# Designing an antibody Fv against a DUF982 protein

The target is a DUF982 domain-containing protein from the Rhizobium/Agrobacterium group.

Target sequence: MIIVLMIAEANHAIAPLKIEWGSFETLSTVEGLARCLIDQWPADCTTDAYVTALMVCAAVLTGGDEDTAEDARAAFVDAAHEVGLSVSPDDDFI

Starting heavy and light chains, each numbered sequentially: VH: EVQLQQSGAELVRPGASVKLSCTASGFTLTDNPIHWVKQRPEQGLEWIGRIIPVVGRTEYDPSFQGKATITADTSSNTAYLELSSLTSEDTAVYYCTRSDYRKRQPMDYWGQGTSVTVSS VL: DIQMTQSPASLSASVGETVTITCRASGNVRKYLAWYQQKQGKSPQLLVYNANNLADGVPSRFSGSGSGTQYSLKINSLQPEDFGSYYCQHTYSAPSQTFGGGTKLEVK

The two are predicted to dock like this:
Amino acid sequence: MIIVLMIAEANHAIAPLKIEWGSFETLSTVEGLARCLIDQWPADCTTDAYVTALMVCAAVLTGGDEDTAEDARAAFVDAAHEVGLSVSPDDDFI
Amino acid sequence: EVQLQQSGAELVRPGASVKLSCTASGFTLTDNPIHWVKQRPEQGLEWIGRIIPVVGRTEYDPSFQGKATITADTSSNTAYLELSSLTSEDTAVYYCTRSDYRKRQPMDYWGQGTSVTVSS
Amino acid sequence: DIQMTQSPASLSASVGETVTITCRASGNVRKYLAWYQQKQGKSPQLLVYNANNLADGVPSRFSGSGSGTQYSLKINSLQPEDFGSYYCQHTYSAPSQTFGGGTKLEVK
């Protein structure tokens, strides 16, 4: 996977998200968002919002200037909501 | 300055396969999804499928599953469409195009098209 | 799995007239809808994205509108260069990004 190339840790943190499917984990980095999109997304449930979330994550992880970790988080939430997958902020992760 | 340059016209026999190429310039192939679109003579546009080169994921319209194979070579900045078991129904112009994920995926730049003619 | 129904299939109009082309989606596409122009012998070109945003360089006489399942492309004061074919496309869901059947706009 091209996403797994050299990744700088700085600026990849996100406000935490709890997913209510798959591993039920809290996602706290853009790397976590990307892995969820690749490994835990329903295989027959791809939308253009899903593709957008993948592309924004990839742009952040490869060091692009135009997309931020916050953009990746927002795109992930949008993709989840379009297919009825439940996500929420994780207040317990503070 | 964004361009998609497609390979030249193909004349092929029924039952053969053909592999078409689409080389990007003015952007890196991994920056955008790349799509293939079919247009038979005097007909409309048919979406074949796409590749998301940064993750290597492909998706196809069900009617092209088993007919079309989309690949990409990021080192040469080139996407490919392979069509197998050709019949007269595959005679068409084939376009490659990219979509802009920041604008909800419109196809903003198109290749010039490659004509494929299947003749017996 | 969303199907696009585009109408009319063909349309004759004179220079200076205003025309409207419509697309109906079999399900809600949430304004993820694009319009393309294809002149004879040429590749398609993007006109409108997100239902109502004009692509760069597109004249303001073109406009897109709609929401939900119903969308329209309007061309005010037709110019000679506007004749050709027009296609809508939803960009909402995979596995298919479905084009409408097209509208051929011809000079009367």

All structures and binding effects here are a model's predictions, presumably reasonable but never measured.

## Variant 1

Problem: Assess whether heavy I52→V with heavy Q105→A is likely to gain or lose affinity relative to the starting design.

Solution: It is likely to gain, and becomes the parent sequence for further mutations. In CDR-H2, the shorter valine trades target V51 for L54 and M55, perhaps fitting this hydrophobic helix better. In CDR-H3, alanine keeps glutamine's contact with target D48. Heavy R50 gains a hydrogen bond to the target T46 backbone, and heavy R104 a salt bridge to target E82.

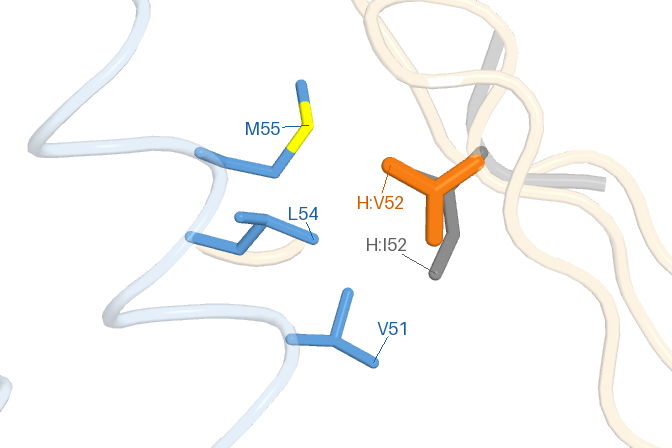
Heavy I52→V beside target V51, L54 and M55, with the old side chain gray, the new orange and the target blue. Only one of the repeated predictions is pictured each time, with dashes for its possible hydrogen bonds; some don't hold up in repeat predictions, and the text doesn't count them.

## Variant 2

Problem: Compare heavy V54→N plus heavy R104→Q with the parent sequence: which should bind more tightly?

Solution: The parent, by a wide predicted margin. Heavy V54 (CDR-H2) rests against target A58, while heavy R104 touches target A49 and pairs with E82. The variant cannot be placed reliably. Adding polarity at the first site or removing charge at the second could be responsible.

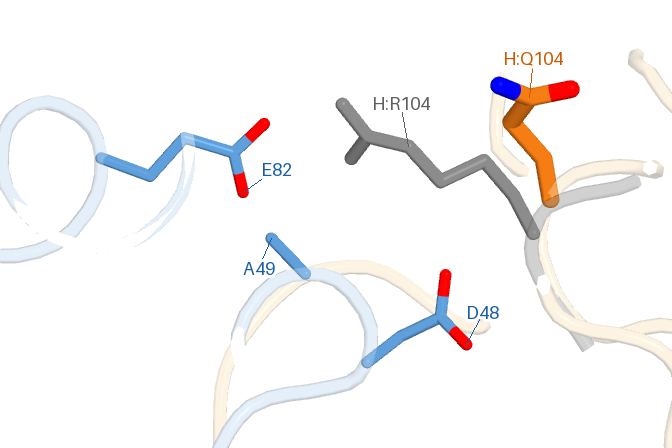
Heavy R104→Q, overlaid on the parent's pose, near target D48, A49 and E82.

## Variant 3

Problem: A colleague expects heavy P33→K with heavy R50→K to bind more poorly than the parent. Do the predictions agree?

Solution: Yes, much more poorly, and no dependable pose emerges. Heavy P33 (CDR-H1) and R50 (CDR-H2) both lie against target V51. Lysine may crowd that nonpolar spot or fail to reproduce arginine's hydrogen bond to target T46.

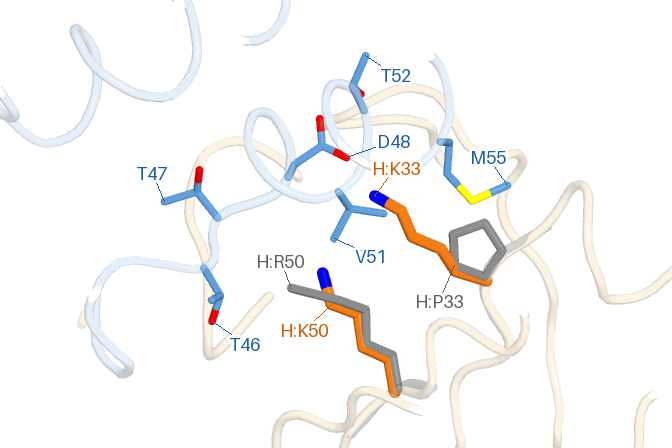
Heavy P33→K and R50→K, overlaid on the parent's pose, near target T46 and V51.

## Variant 4

Problem: Is predicted binding lost with heavy R102→K and light Q97→Y?

Solution: Yes, it declines sharply, leaving the pose uncertain. Heavy R102 (CDR-H3) bridges target E66 and D67, and light Q97 (CDR-L3) grazes target D48. Lysine keeps the charge but may engage two carboxylates less well, or tyrosine may be too bulky.

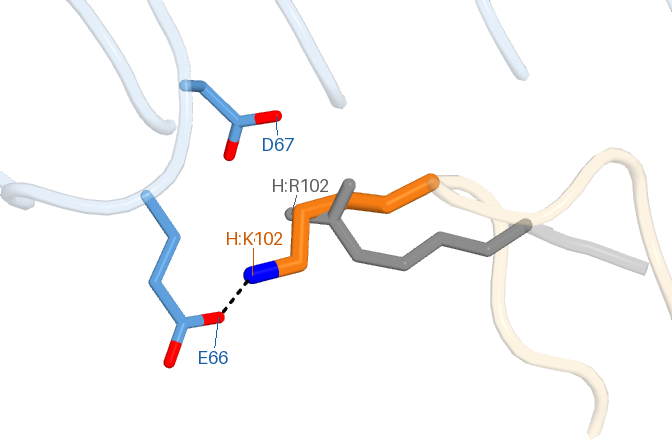
Heavy R102→K beside target E66 and D67.

## Variant 5

Problem: Is heavy V54→P with heavy Y101→N likely to gain or lose affinity?

Solution: It is likely to lose a great deal, and has no convincing placement. Heavy Y101 (CDR-H3) covers target T52, M55 and V56, a surface asparagine is probably too small and polar to match. Proline might also distort CDR-H2 beside target A58.

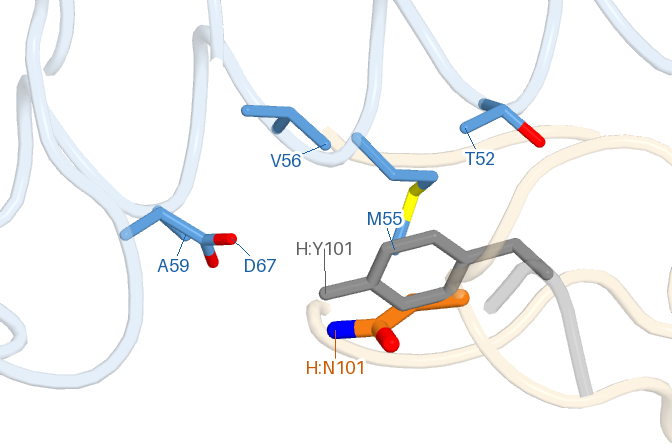
Heavy Y101→N, overlaid on the parent's pose, near target T52, M55 and V56.

## Variant 6

Problem: Which should bind more tightly, the parent or a variant with heavy T30→K, heavy R104→K and light Q97→L?

Solution: The parent is predicted to. Heavy position 30 (CDR-H1) exchanges packing with target I2 for a glancing touch on M55. Heavy K104 and light L97 make no lasting contacts, and heavy A105 leaves target D48. New contacts from light Y32 and S93 apparently cannot offset these losses, which include the salt bridge to target E82.

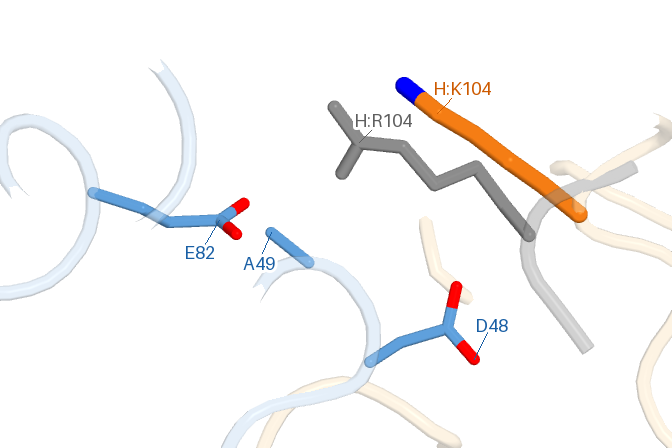
Heavy R104→K beside target D48, A49 and E82.

## Variant 7

Problem: Is a colleague right to expect poorer binding from heavy R57→K with light Y32→F?

Solution: No, predicted binding is comparable, and the parent stays. In CDR-H2, lysine still leans on target Y50 but drops arginine's hydrogen bond to it, suggesting that bond is dispensable. Either ring at light position 32 (CDR-L1) only brushes target E82.

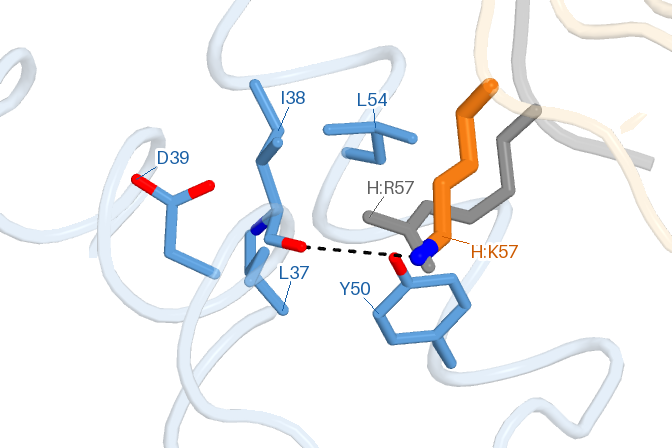
Heavy R57→K beside target I38, Y50 and L54.

## Variant 8

Problem: Do heavy V55→W and light A94→G cost the design binding?

Solution: No, binding is predicted to improve, and this becomes the parent sequence. In CDR-H2, valine reaches only target L54. Tryptophan spans target A34, I38, L54, C57, A58 and L61 and hydrogen-bonds to the L54 backbone. Filling this hydrophobic patch plausibly outweighs glycine's looser contact with target T46 and T47 in CDR-L3, and the packing lost by heavy R57 and A105.

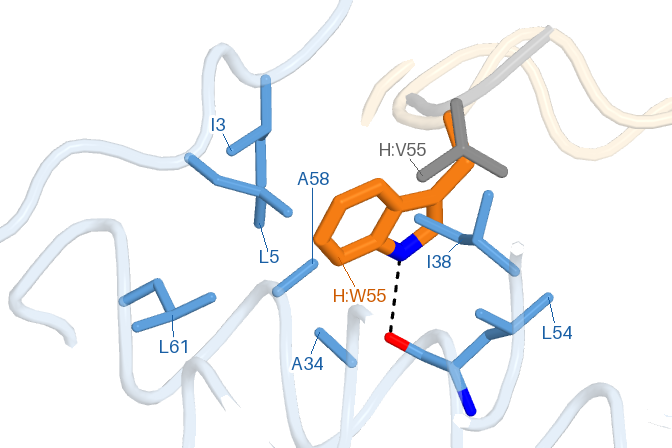
Heavy V55→W beside target A34, I38, L54, A58 and L61.

## Variant 9

Problem: Assess the likely change in affinity with heavy V54→I, heavy R57→L and light Y92→F.

Solution: A gain is likely, and all three carry forward into the new parent. Isoleucine keeps valine's contacts with target M55 and A58. Leucine gives up hydrogen bonds to target I38 and Y50 to nestle against L54. Phenylalanine (CDR-L3) stays against target E82. A more hydrophobic CDR-H2 may suit the helix, though no mutation is tested alone.

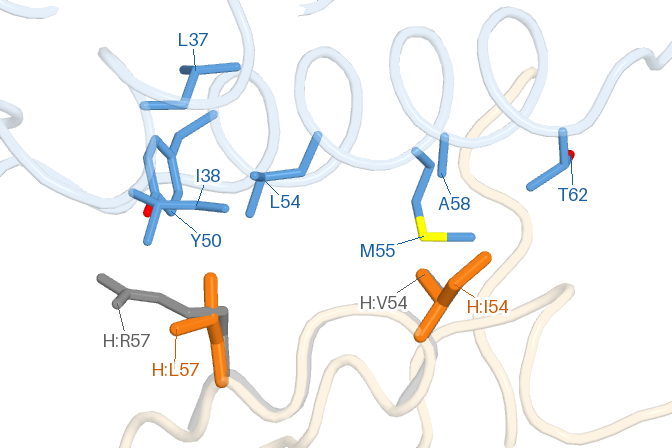
Heavy V54→I and R57→L beside target Y50, L54, M55 and A58.

## Variant 10

Problem: Compare heavy W55→F plus heavy Y101→F with the parent: which is predicted to bind better?

Solution: The parent, by far. Heavy F55 keeps target I38, L54 and A58 but loses A34, C57, L61 and the hydrogen bond. Heavy F101 preserves tyrosine's contacts with target T52 and M55, so the smaller ring at 55 is the likelier cause.

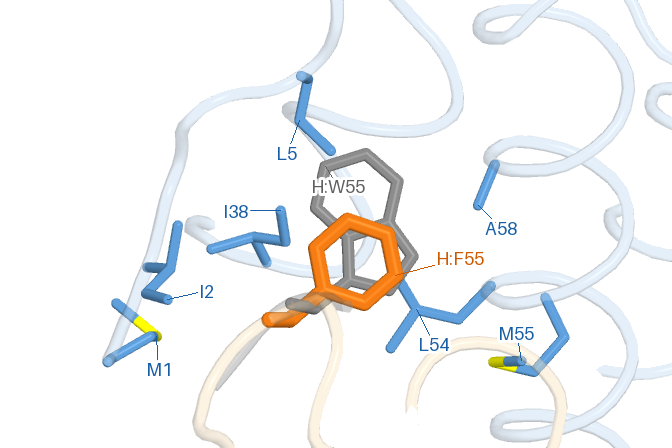
Heavy W55→F beside target I38, L54 and A58.

## Variant 11

Problem: My colleague suspects that heavy P33→S with light Q97→N weakens binding. Is that the prediction?

Solution: Yes, greatly, and the binder sits differently. Serine leaves target V51 and just skims M55, while the shorter asparagine loses glutamine's hydrogen bond to target D48. Either contact may help set the binder's orientation.

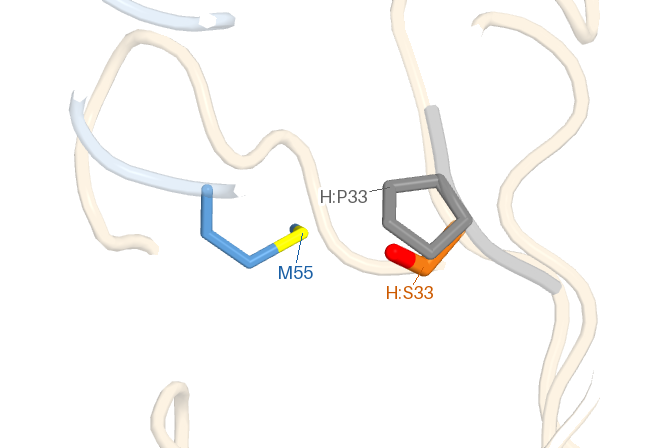
Heavy P33→S near target M55, with the parent laid onto the new pose.

## Variant 12

Problem: Is binding expected to drop with heavy P33→G and heavy Y101→L?

Solution: Yes, steeply, and the pose shifts. Glycine, lacking proline's ring, loses target V51. Leucine abandons target T52 and M55 for I38 and a backbone hydrogen bond to Y50, apparently a poor exchange.

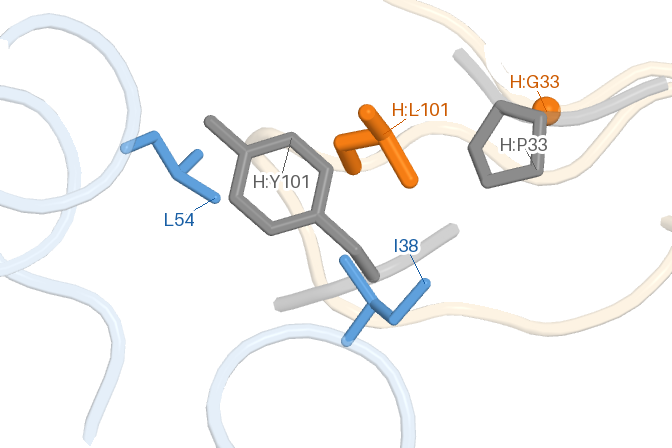
Heavy P33→G and Y101→L with target I38 and L54, the parent laid onto the new pose.

## Variant 13

Problem: Would heavy Y101→I with heavy R102→H likely raise or lower affinity?

Solution: It would likely lower it greatly, and the complex cannot be modelled with confidence. Isoleucine lacks the flat ring that covers target T52 and M55. Histidine, shorter and mostly neutral, probably cannot sustain the salt bridges to target E66 and D67.

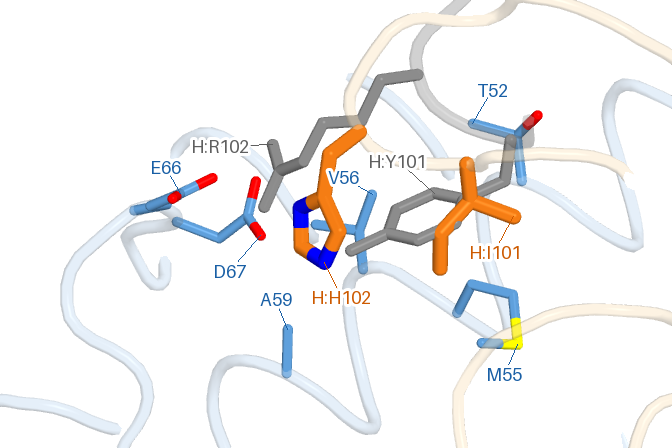
Heavy Y101→I and R102→H, overlaid on the parent's pose, near target T52, M55, E66 and D67.

## Variant 14

Problem: Which should bind more tightly, the parent or a variant with heavy P33→W, heavy E59→H and light R30→M?

Solution: Predictions strongly favor the parent and leave the variant's position unresolved. Tryptophan may not fit beside target V51. The mutations also replace heavy E59 (CDR-H2), which hydrogen-bonds to target T46, and light R30 (CDR-L1), at the fringe of target E82.

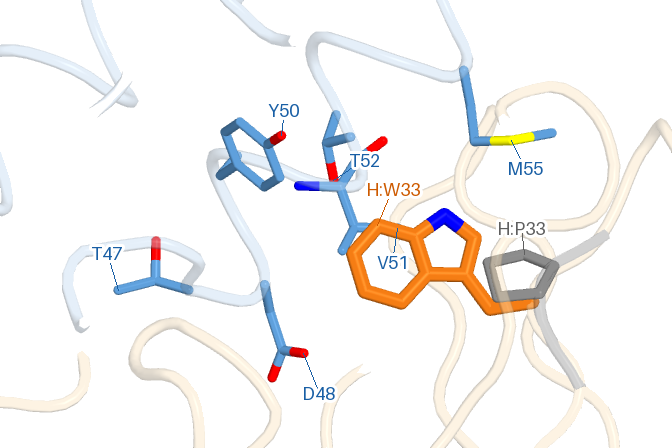
Heavy P33→W, overlaid on the parent's pose, near target V51, T52 and M55.

## Variant 15

Problem: A colleague thinks heavy E59→N with heavy Y101→R binds more poorly. Is that likely?

Solution: Yes, a large loss is predicted. Asparagine keeps the hydrogen bond to target T46 and adds packing there. Arginine retains target M55 and gains a salt bridge to D67 but loses T52, hinting that charge cannot replace tyrosine's fit.

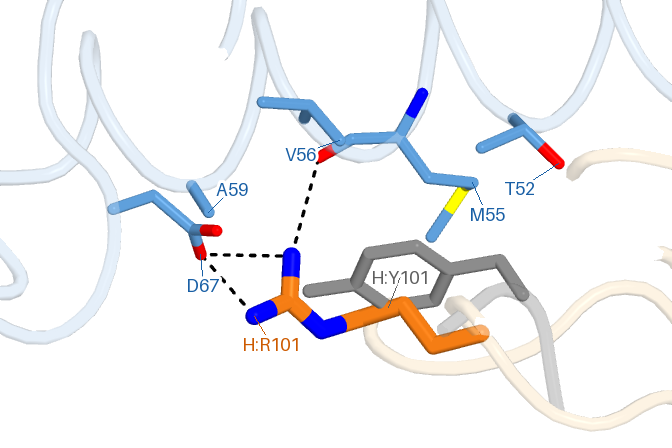
Heavy Y101→R beside target T52, M55 and D67.

## Variant 16

Problem: Is binding lost with heavy R50→L and heavy Y101→L?

Solution: Yes, it is predicted to fall heavily, with no trustworthy pose. Leucine's side chain cannot make arginine's hydrogen bond to target T46, and may cover target T52 and M55 less well than tyrosine.

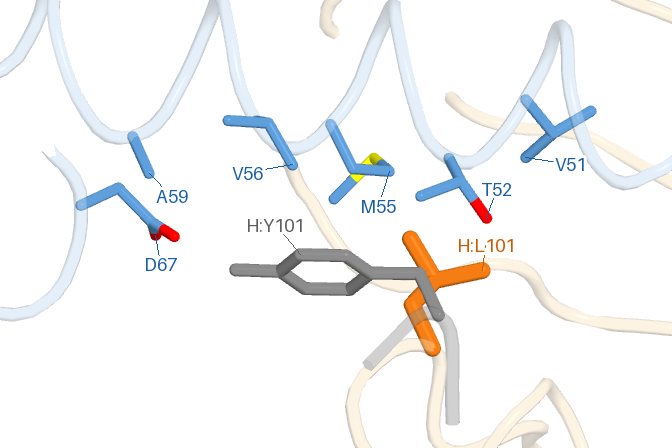
Heavy Y101→L, overlaid on the parent's pose, near target T52 and M55.

## Variant 17

Problem: Assess whether heavy W55→V with heavy A105→T is likely to gain or lose affinity.

Solution: It is likely to lose substantially. Valine keeps only target L54 from tryptophan's patch, and threonine leaves target D48. Heavy P33, R50 and L57 also lose packing. New contacts, including a salt bridge from heavy R50 to target D48, seem insufficient compensation.

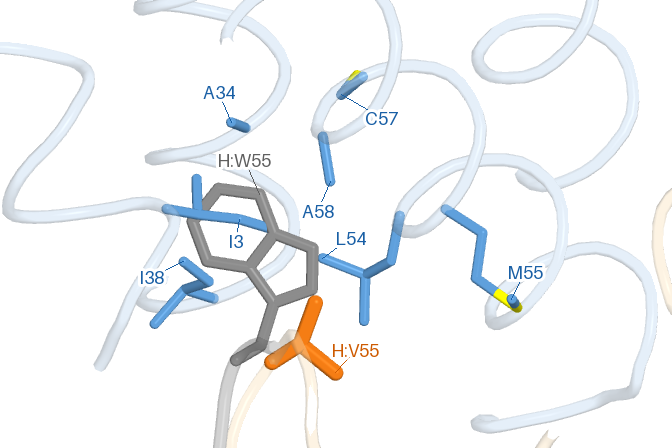
Heavy W55→V beside target A34, I38, L54 and A58.

## The resulting design

Variant 9 is the best overall, carrying heavy I52→V, V54→I, V55→W, R57→L and Q105→A with light Y92→F and A94→G. It is predicted to bind far better than the starting design, with moderate confidence in the interface.

Final sequence: VH: EVQLQQSGAELVRPGASVKLSCTASGFTLTDNPIHWVKQRPEQGLEWIGRIVPIWGLTEYDPSFQGKATITADTSSNTAYLELSSLTSEDTAVYYCTRSDYRKRAPMDYWGQGTSVTVSS VL: DIQMTQSPASLSASVGETVTITCRASGNVRKYLAWYQQKQGKSPQLLVYNANNLADGVPSRFSGSGSGTQYSLKINSLQPEDFGSYYCQHTFSGPSQTFGGGTKLEVK

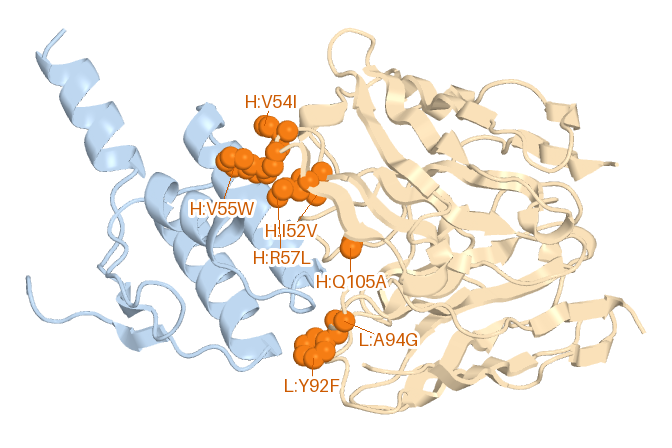
The final complex, with the target pale blue, the binder pale orange and mutated side chains as orange spheres.

## What this target wants

Every variant combines mutations, so preferences at single positions are inferences. The predictions favor a hydrophobic center: tryptophan at heavy 55 against the patch around target I38 and L54, flanked by aliphatic side chains at heavy 54 and 57. They also favor compact proline at heavy 33 against target V51, and an aromatic ring at heavy 101 over target T52 and M55.

Around that center, they favor arginines at heavy 102 and 104 for target E66, D67 and E82. Heavy R50 and E59 supply hydrogen bonds to target T46, and light Q97 to target D48.

Avoid shrinking heavy W55, replacing heavy P33 or Y101, or putting asparagine or proline at heavy 54. At heavy 50, 102 and 104, do not assume lysine can stand in for arginine: every variant with such a swap is predicted to bind more weakly.